# An antibody Fv against ribosomal protein uL29

The starting design is an antibody Fv set against two helices of large ribosomal subunit protein uL29 from Nitrososphaerota. Every structure and binding effect described here is computed, not measured.

Target: MSRTSMKSIREMSEKDLLARIQESRGELAKMHTDASKGTMRKDVGKIKPMRRDIARMMTRLTELRNQ

Starting design: VH: QVQLQQSGPDVVRPGVSVKISCKGSGYTFTDNYMHWVKQSHAKSLEWIGVINIKDDHIKYNQKFKGKAAITVDKSSSTAYLELARLTSEDSAIYYCASQEFLTSTWYWGQGTSVTVSS VL: DIVLTQSPATLSVTPGDSVSLSCRASQTVSSSLHWYQQKSHESPRLLIKYADLRISGIPSRFSGSGSGTDFTLSINSVETEDFGMYFCQQTKNKPYTFGAGTKLELK

Folding the sequences together gives this model.
Amino acid sequence: MSRTSMKSIREMSEKDLLARIQESRGELAKMHTDASKGTMRKDVGKIKPMRRDIARMMTRLTELRNQ
Amino acid sequence: QVQLQQSGPDVVRPGVSVKISCKGSGYTFTDNYMHWVKQSHAKSLEWIGVINIKDDHIKYNQKFKGKAAITVDKSSSTAYLELARLTSEDSAIYYCASQEFLTSTWYWGQGTSVTVSS
Amino acid sequence: DIVLTQSPATLSVTPGDSVSLSCRASQTVSSSLHWYQQKSHESPRLLIKYADLRISGIPSRFSGSGSGTDFTLSINSVETEDFGMYFCQQTKNKPYTFGAGTKLELK
């Protein structure tokens, strides 16, 4: 399992979640830019897992704020 | 740019209710949380509660349950704070504050003065 | 409720002085501690979120530090427009709470 498992995400502080979300969104944007330039599709397999990780972190952030 | 425009000052008698409005503009209203804060004097800021406008989830400070009611009208991008059965202890400036979800930055309205006069 | 104790209550300084404002929480707030400035007849202005993250447009002479229960707002070389009230706020646990503030005033 990756180090971004749901157990890891549940243990993160709100500050750390916000920072990780920003970092991951930036990395995802780079992958989209590389794809549009016709770069080999080496990182296409990382896009879907990364979107899933971002979605999980956003869900957790909402849970913390609703407590 | 996030802008919050609150309704004008109210001078009211004890025992009545008042409803304060807070109109948001320059952002997607349903993407942010809306908070309400009471300031009785320069050193006294008290959090009243919050609404997650997207899902209508509301949380109140226990101190203000039965006193304050938070509502929103999504179609007009306006949040409301209603204060019931006013006493002199409710005289204060009331602020709305919009919290962006992903930055967690708070933007404040200009404040609404409520004066309860006997 | 988490009590935030700010000290000192009043700081009297001359422009150019550097100052530190303290906020102590009655229990850990992790890094969910934020600093505000409020000038007379104005709404609060967010300076620093999450202990040390300066808000865009806030001068670099403002900085924050701390975690857990002890937090500091530092102002390097106070300017005349910096006079006013400074509040800390915690958003770790509901109800969210504010300190009573430190008044920064001209000596």
């Amino acid at each position: 399992m990756s180090r971004t498992s749901m157990k890891s995400i549940r243990e993160m502080s709100e500050k750390d979640l916000l920072a990780r979300i920003q970092e991951s969104r930036g990395e995802l944007a780079k992958m989209h830019t590389d794809a549009s330039k016709g770069t080999m599709r080496k990182d296409v397999g990382k896009i879907k897992p990364m979107r899933r990780d971002i979605a999980r972190m956003m869900t957790r952030l909402t849970e913390l704020r609703n407590q | 740019q996030v802008q919050l425009q609150q309704s004008g000052p109210d001078v009211v008698r004890p025992g009545v209710s008042v409803k304060i409005s807070c109109k948001g503009s320059g952002y997607t209203f349903t993407d942010n949380y809306m908070h309400w804060v009471k300031q009785s004097h320069a050193k006294s800021l008290e959090w009243i509660g919050v609404i997650n406008i997207k899902d209508d989830h509301i949380k109140y400070n226990q101190k203000f349950k039965g006193k304050a009611a938070i509502t929103v009208d999504k179609s007009s991008s306006t949040a409301y704070l209603e204060l019931a059965r006013l006493t002199s202890e409710d005289s204060a400036i009331y602020y709305c504050a919009s919290q962006e979800f992903l930055t967690s930055t708070w933007y404040w309205g200009q404040g609404t003065s409520v004066t309860v006069s006997s | 409720d988490i009590v935030l104790t700010q000290s000192p209550a009043t700081l009297s300084v001359t422009p150019g002085d550097s100052v530190s404002l303290s906020c102590r929480a009655s229990q850990t707030v992790s890094s969910s501690l934020h600093w505000y400035q409020q000038k007379s007849h104005e709404s609060p202005r967010l300076l620093i979120k999450y202990a040390d993250l300066r808000i865009s447009g806030i001068p670099s002479r403002f900085s924050g530090s701390g975690s857990g229960t002890d937090f500091t707002l530092s102002i390097n070389s106070v300017e005349t427009e910096d006079f006013g009230m400074y509040f800390c706020q915690q958003t770790k646990n509901k109800p969210y709470t504010f300190g009573a503030g430190t008044k920064l005033e001209l000596k």

Numbering runs sequentially along each chain. Binder residues are marked heavy or light, and unmarked residues belong to the target.

The light chain covers the first helix: light Tyr50 lies across Glu14, Lys15 and Leu18, and light Asp52 forms a salt bridge with Lys15. Heavy Phe101 and heavy Leu102, in CDR-H3, sit on Arg25, Met58, Leu61 and Thr62. Both chains meet the C-terminal stretch from Arg65 to Gln67.

## The light chain beside Glu14

Trial 1 makes light S32N in CDR-L1, where the serine has no steady target contact. Against the target, the variant shows a predicted gain in affinity and becomes the current lead. Light Asn32 hydrogen-bonds to Glu14, plausibly because its amide reaches farther than the hydroxyl did.

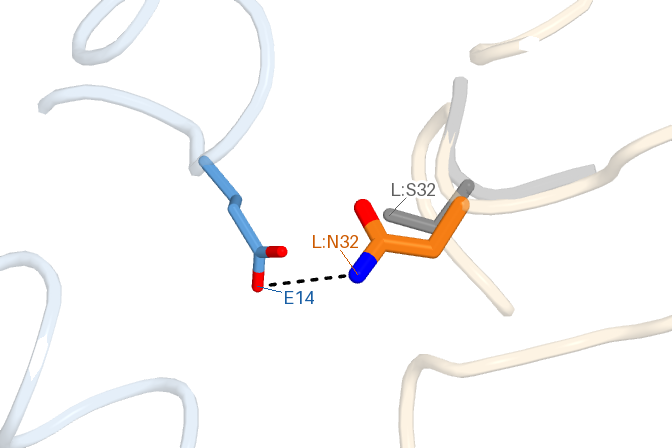
Light S32N beside Glu14, with the old side chain gray, the new one orange and the target blue. Only one of the repeated predictions is pictured each time, with dashes for its possible hydrogen bonds; the text follows the consensus of the predictions, so the two can differ.

Trial 2 exchanges that hydrogen-bonding amide for a carboxylate, light N32D. The mutant should bind about as well as the current lead, which stays. The bond gives way to a like charge near Glu14 at no evident cost, so that bond alone may not explain the previous gain.

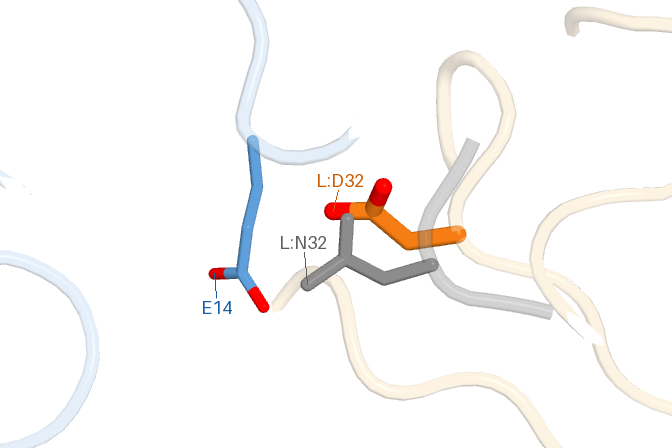
Light N32D with Glu14.

## The heavy chain at the C-terminus and across the helices

Trial 3 combines heavy Y33L, H57N and T105I. In the current lead the tyrosine rests on Arg65, the histidine grazes Asn66 and the threonine has no steady contact. The binder is now predicted to bind more readily, and all three mutations carry forward.

Heavy Leu33 only brushes Arg65, heavy Ile105 stays off the target, and heavy Ser104 loses its hydrogen bond to Arg65. CDR-H2, however, engages: heavy Asn57 packs against Asn66, heavy Asn52 and heavy Asp55 hydrogen-bond to it, and heavy Lys59 meets Gln67. Smaller side chains may let the loop settle around the target's end, though no single mutation can take the credit.

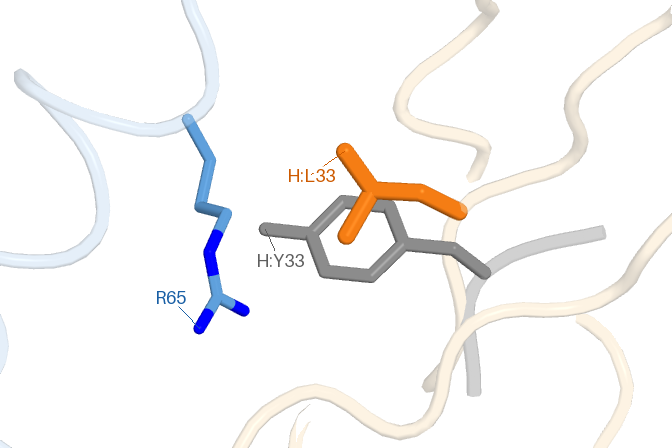
Heavy Y33L with Arg65.

Trial 4, heavy N52W, replaces an asparagine that both packs against Asn66 and hydrogen-bonds to it. The prediction is a loss in affinity. The indole reaches Thr62 and Asn66, but the hydrogen bond goes, as do the contacts of heavy Asp55, Asn57 and Lys59. Its bulk probably disrupts a close polar fit.

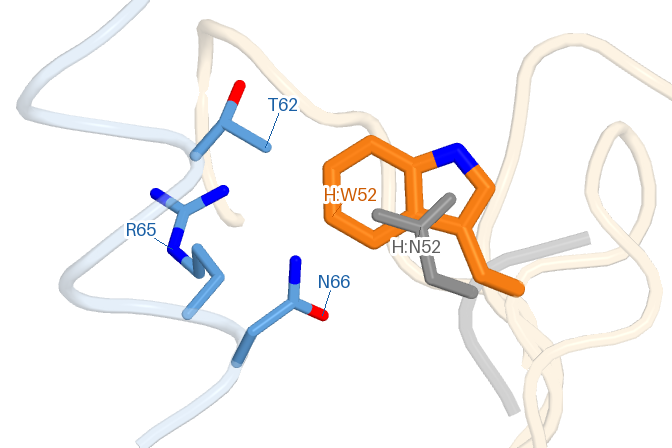
Heavy N52W with Thr62, Arg65 and Asn66.

Trial 5 joins heavy N52L, at the same Asn66 contact, with heavy F101H and L102F. In the current lead, the phenylalanine covers Met58, Leu61, Thr62 and Arg65, and the leucine lies on Arg25 and Met58. This mutant should bind far less avidly.

Heavy Phe102 keeps both partners, but heavy His101 retains only hydrogen bonds to Arg65, and heavy Leu52 hardly reaches Asn66. New bonds from heavy Asn57 and Ser104 do not compensate. Lost nonpolar packing and a disturbed CDR-H2 could both contribute.

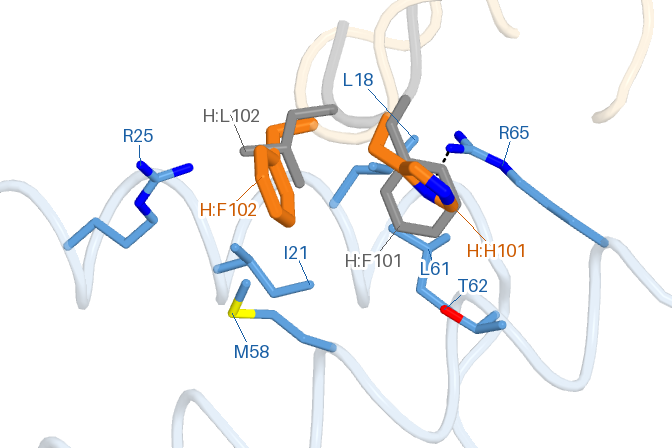
Heavy F101H and L102F with Leu18, Ile21, Arg25, Met58, Leu61, Thr62 and Arg65.

Trial 6 changes the same CDR-H3 pair by heavy F101Y and L102Y, adding light S30T at a serine that skims Ser13. The binder is expected to bind less readily. Heavy Tyr101 hydrogen-bonds to Thr62 but leaves Met58, heavy Tyr102 shifts from Arg25 toward Leu61, and light Thr30 makes no steady contact. CDR-H2 also lets go of Asn66. The hydroxyls may suit this largely nonpolar patch poorly.

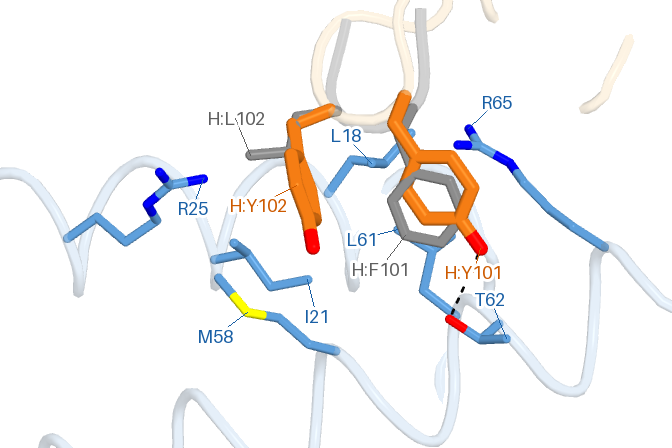
Heavy F101Y and L102Y with Leu18, Ile21, Arg25, Met58, Leu61, Thr62 and Arg65.

Trial 7 brings heavy L33P, E100D and I105V. The leucine and glutamate just brush Arg65, and the isoleucine has no steady contact. The computed result is a loss in affinity. None of the replacements gains a contact, while heavy Gln99 slips off Arg65 and heavy Lys59 off Gln67. The cause is unclear, although proline could alter the loop backbone.

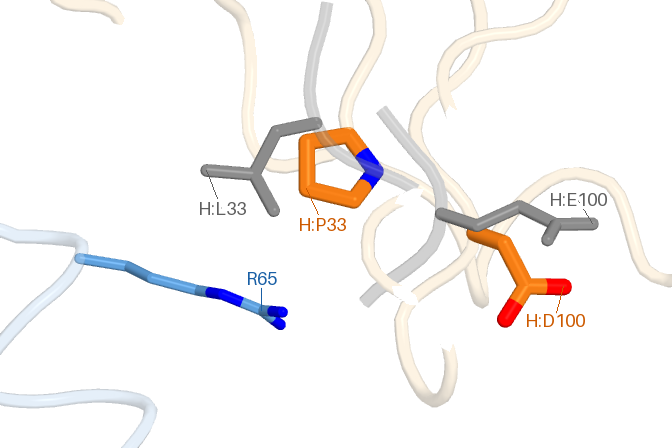
Heavy E100D and L33P with Arg65.

## Charged and polar positions around the site

Trial 8 makes light S31D, at a serine lying against Lys15. The mutant should bind just as the current lead does and is not kept. The aspartate packs on Lys15 without forming a salt bridge, and light Asn32 loses its bond to Glu14. A nearby opposite charge is apparently not enough to help.

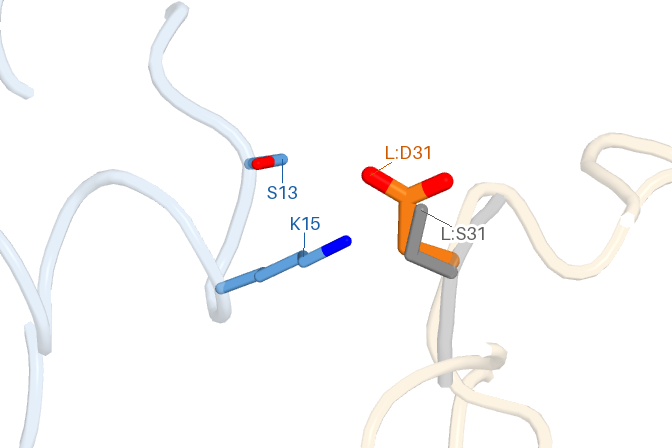
Light S31D with Ser13 and Lys15.

Trial 9 combines heavy D55N with light D52I and K94S. The original residues supply, respectively, a hydrogen bond to Asn66, the salt bridge with Lys15, and hydrogen bonds to the backbone of Arg65 and Gln67. The binder is predicted to bind much less readily. Each replacement only grazes the target, and heavy Asn52 and Asn57 also lose their hold on Asn66. Removing polar anchors at both ends of the site is the likely cause, but their shares cannot be separated.

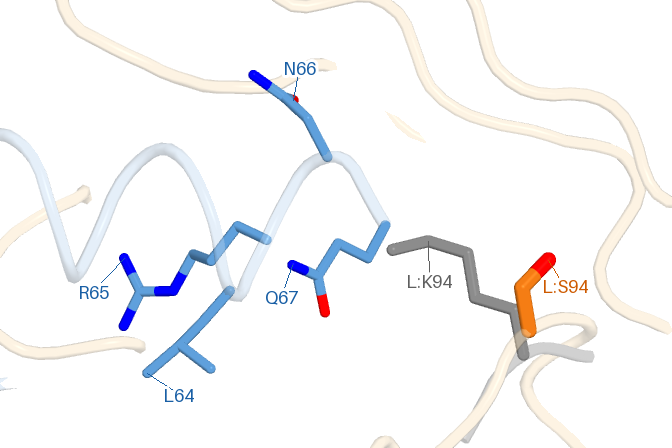
Light K94S with Leu64, Arg65, Asn66 and Gln67.

Trial 10 makes heavy Q99R, light N32S and light I55V. The glutamine packs against Arg65, the asparagine bonds to Glu14 and the isoleucine has no steady contact. Predicted affinity is essentially unchanged, so the current lead stays. Heavy Arg99 forms a salt bridge with Glu14 but also sits near the positive Arg65, light Ser32 gives up the hydrogen bond, and light Val55 stays off the target. These effects may cancel.

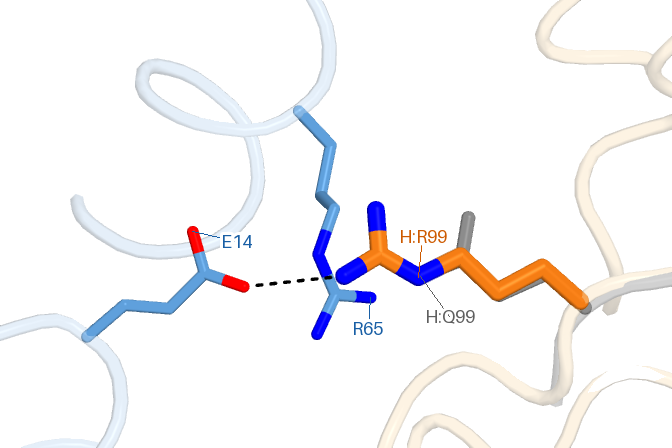
Heavy Q99R with Glu14 and Arg65.

Trial 11, heavy S104E, changes a serine that lightly touches Leu18 and Arg65. The mutant should bind far less avidly. The glutamate makes a salt bridge with Arg65 but lies close to Glu14, and heavy Gln99 and Lys59 lose their contacts. Repulsion and crowding probably outweigh the new ion pair. As in trial 10, a charge placed here meets both signs.

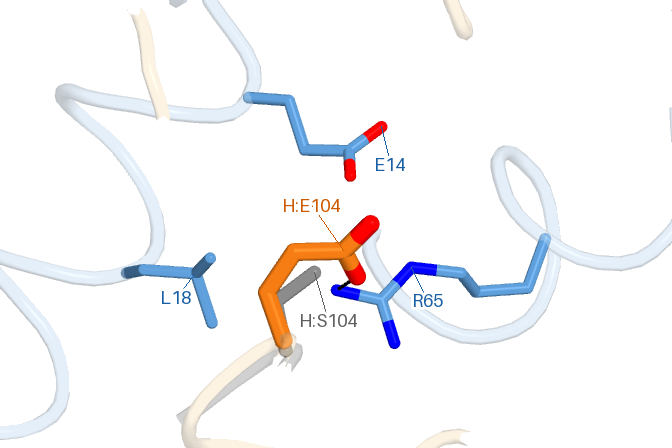
Heavy S104E with Glu14, Leu18 and Arg65.

## Side chains along the C-terminal helix and at Glu14

Trial 12 makes heavy K59V, where the lysine rests against Gln67. The binder is expected to bind as before, and the mutation is set aside. Valine only skims Asn66 and Gln67, while heavy Leu33 moves onto Arg65. The lysine's contact seems dispensable.

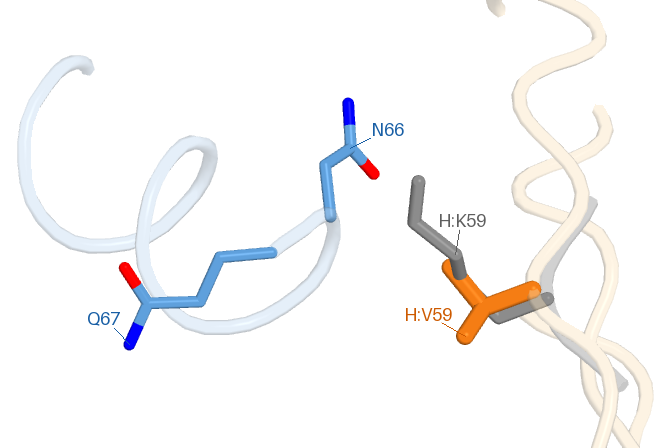
Heavy K59V with Asn66 and Gln67.

Trial 13 is heavy F101L, replacing the ring that spans Met58, Leu61, Thr62 and Arg65. The prediction is a loss in affinity. Leucine keeps Leu61, Arg65 and the backbone hydrogen bond but misses Met58 and Thr62, and heavy Gln99 leaves Arg65. Being hydrophobic appears insufficient without the ring's breadth.

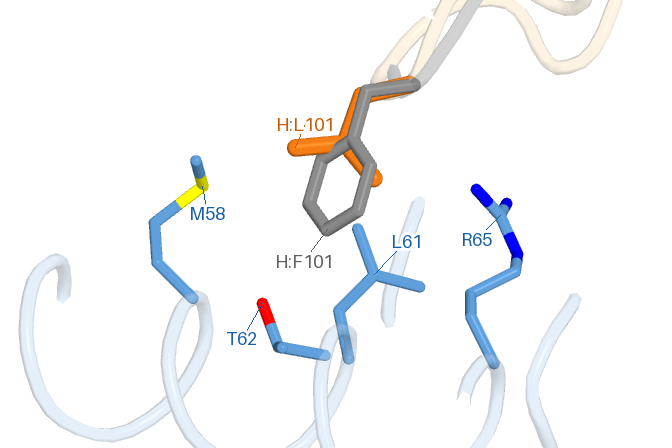
Heavy F101L with Met58, Leu61, Thr62 and Arg65.

Trial 14, heavy N57H, restores the starting residue where asparagine packs against Asn66. The mutant should bind about as avidly as the current lead, which stays. Histidine makes the same contact, suggesting that trial 3 owes its gain mainly to one or both of its other mutations.

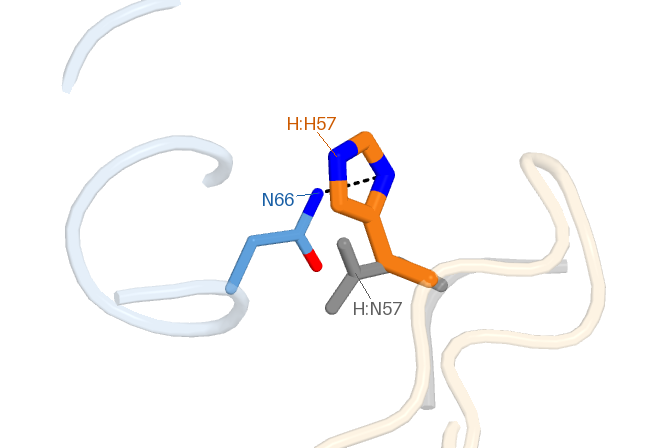
Heavy N57H with Asn66.

Trial 15 combines heavy L33Y with light N32K and Y50W. The leucine grazes Arg65, the asparagine bonds to Glu14, and the tyrosine covers Glu14, Lys15 and Leu18, hydrogen-bonding to the first two. The binder is predicted to bind much less readily. No reliable pose emerges, so contacts cannot explain the result. Three larger side chains may simply not fit.

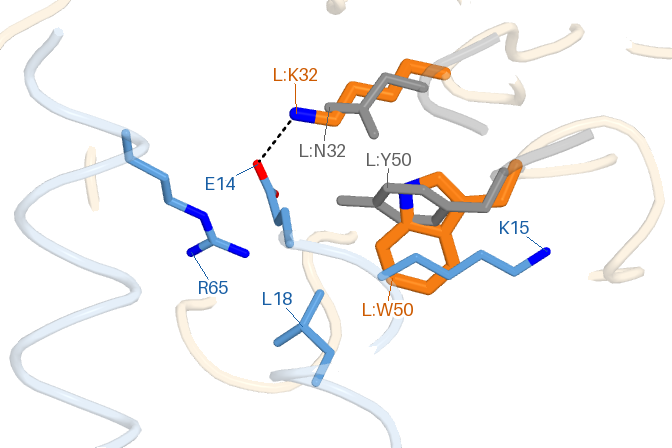
Light Y50W and N32K with Glu14, Lys15, Leu18 and Arg65.

Trial 16 makes light K94W, at the lysine that bonds to the backbone of Arg65 and Gln67. The computed outcome is a loss in affinity. Tryptophan still packs against Gln67 but makes neither bond, and heavy Lys59 and Gln99 lose their contacts. A flexible amine probably suits the exposed backbone oxygens better than a rigid ring.

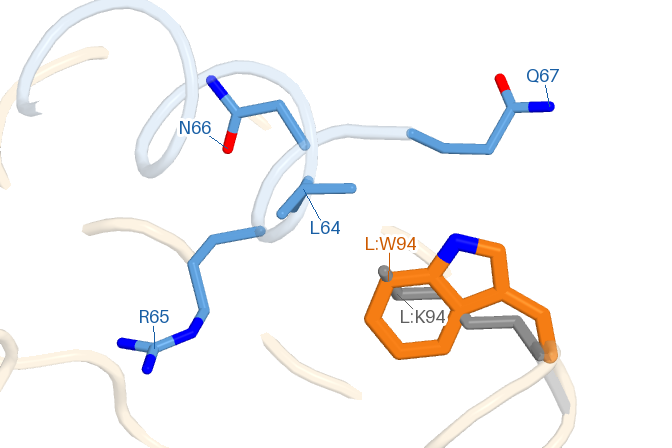
Light K94W with Leu64, Arg65, Asn66 and Gln67.

Trial 17 makes heavy L33Y, heavy N57H and light N32S, reverting residues that respectively brush Arg65, pack against Asn66 and bond to Glu14. The mutant should bind far less avidly.

Heavy Tyr33 packs on Arg65, and both it and heavy His57 hydrogen-bond to Asn66. However, light Ser32 loses Glu14, heavy Gln99 and Phe101 leave Arg65, and heavy Leu102 leaves Met58. The tyrosine may displace CDR-H3, though it is never tested alone. Heavy Ile105 remains, so it cannot sustain the earlier gains by itself.

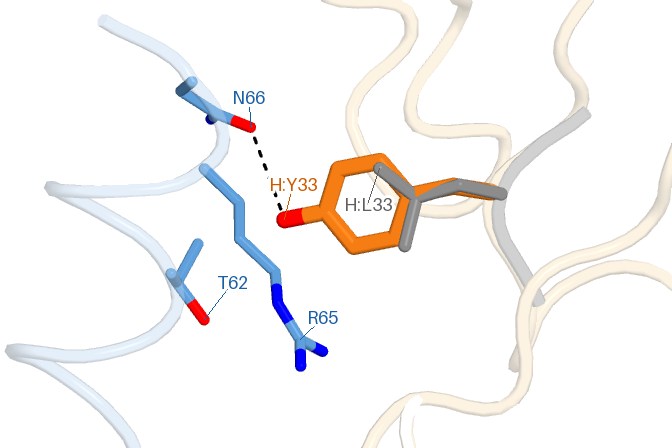
Heavy L33Y with Thr62, Arg65 and Asn66.

## What the target wants

The best design is that of trial 3, carrying light S32N and heavy Y33L, H57N and T105I. It has a confidently modelled interface and is predicted to bind far better than the start.

Final design: VH: QVQLQQSGPDVVRPGVSVKISCKGSGYTFTDNLMHWVKQSHAKSLEWIGVINIKDDNIKYNQKFKGKAAITVDKSSSTAYLELARLTSEDSAIYYCASQEFLTSIWYWGQGTSVTVSS VL: DIVLTQSPATLSVTPGDSVSLSCRASQTVSSNLHWYQQKSHESPRLLIKYADLRISGIPSRFSGSGSGTDFTLSINSVETEDFGMYFCQQTKNKPYTFGAGTKLELK

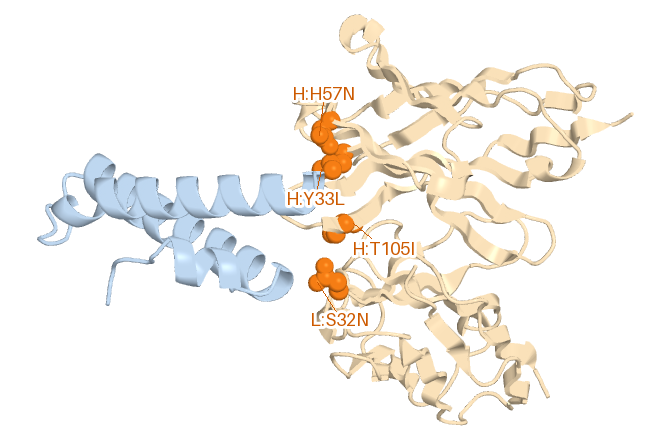
The final complex, with the target pale blue, the binder pale orange and side chains that differ from the start as orange spheres.

The predictions favor a nonpolar center, with phenylalanine at heavy 101 covering Met58 to Arg65 and heavy Leu102 alongside. Around the C-terminus they favor compact polar groups, heavy Asn52 and Asp55 for Asn66, and light Lys94 for the backbone. On the first helix they support keeping light Tyr50, Asp52 and Asn32. Leucine looks preferable to tyrosine at heavy 33. The evidence for heavy 33, 55 and 102 and light 50 and 52 comes only from combined mutations. Heavy 57 and 59 and light 31 tolerate the substitutions tried.

The predictions argue against tryptophan at heavy 52 or light 94, a smaller or more polar side chain at heavy 101, and glutamate at heavy 104, between Glu14 and Arg65. Added hydrogen bonds and salt bridges repeatedly fail to raise predicted affinity when they come at the expense of CDR-H3 packing or the fit around the C-terminus.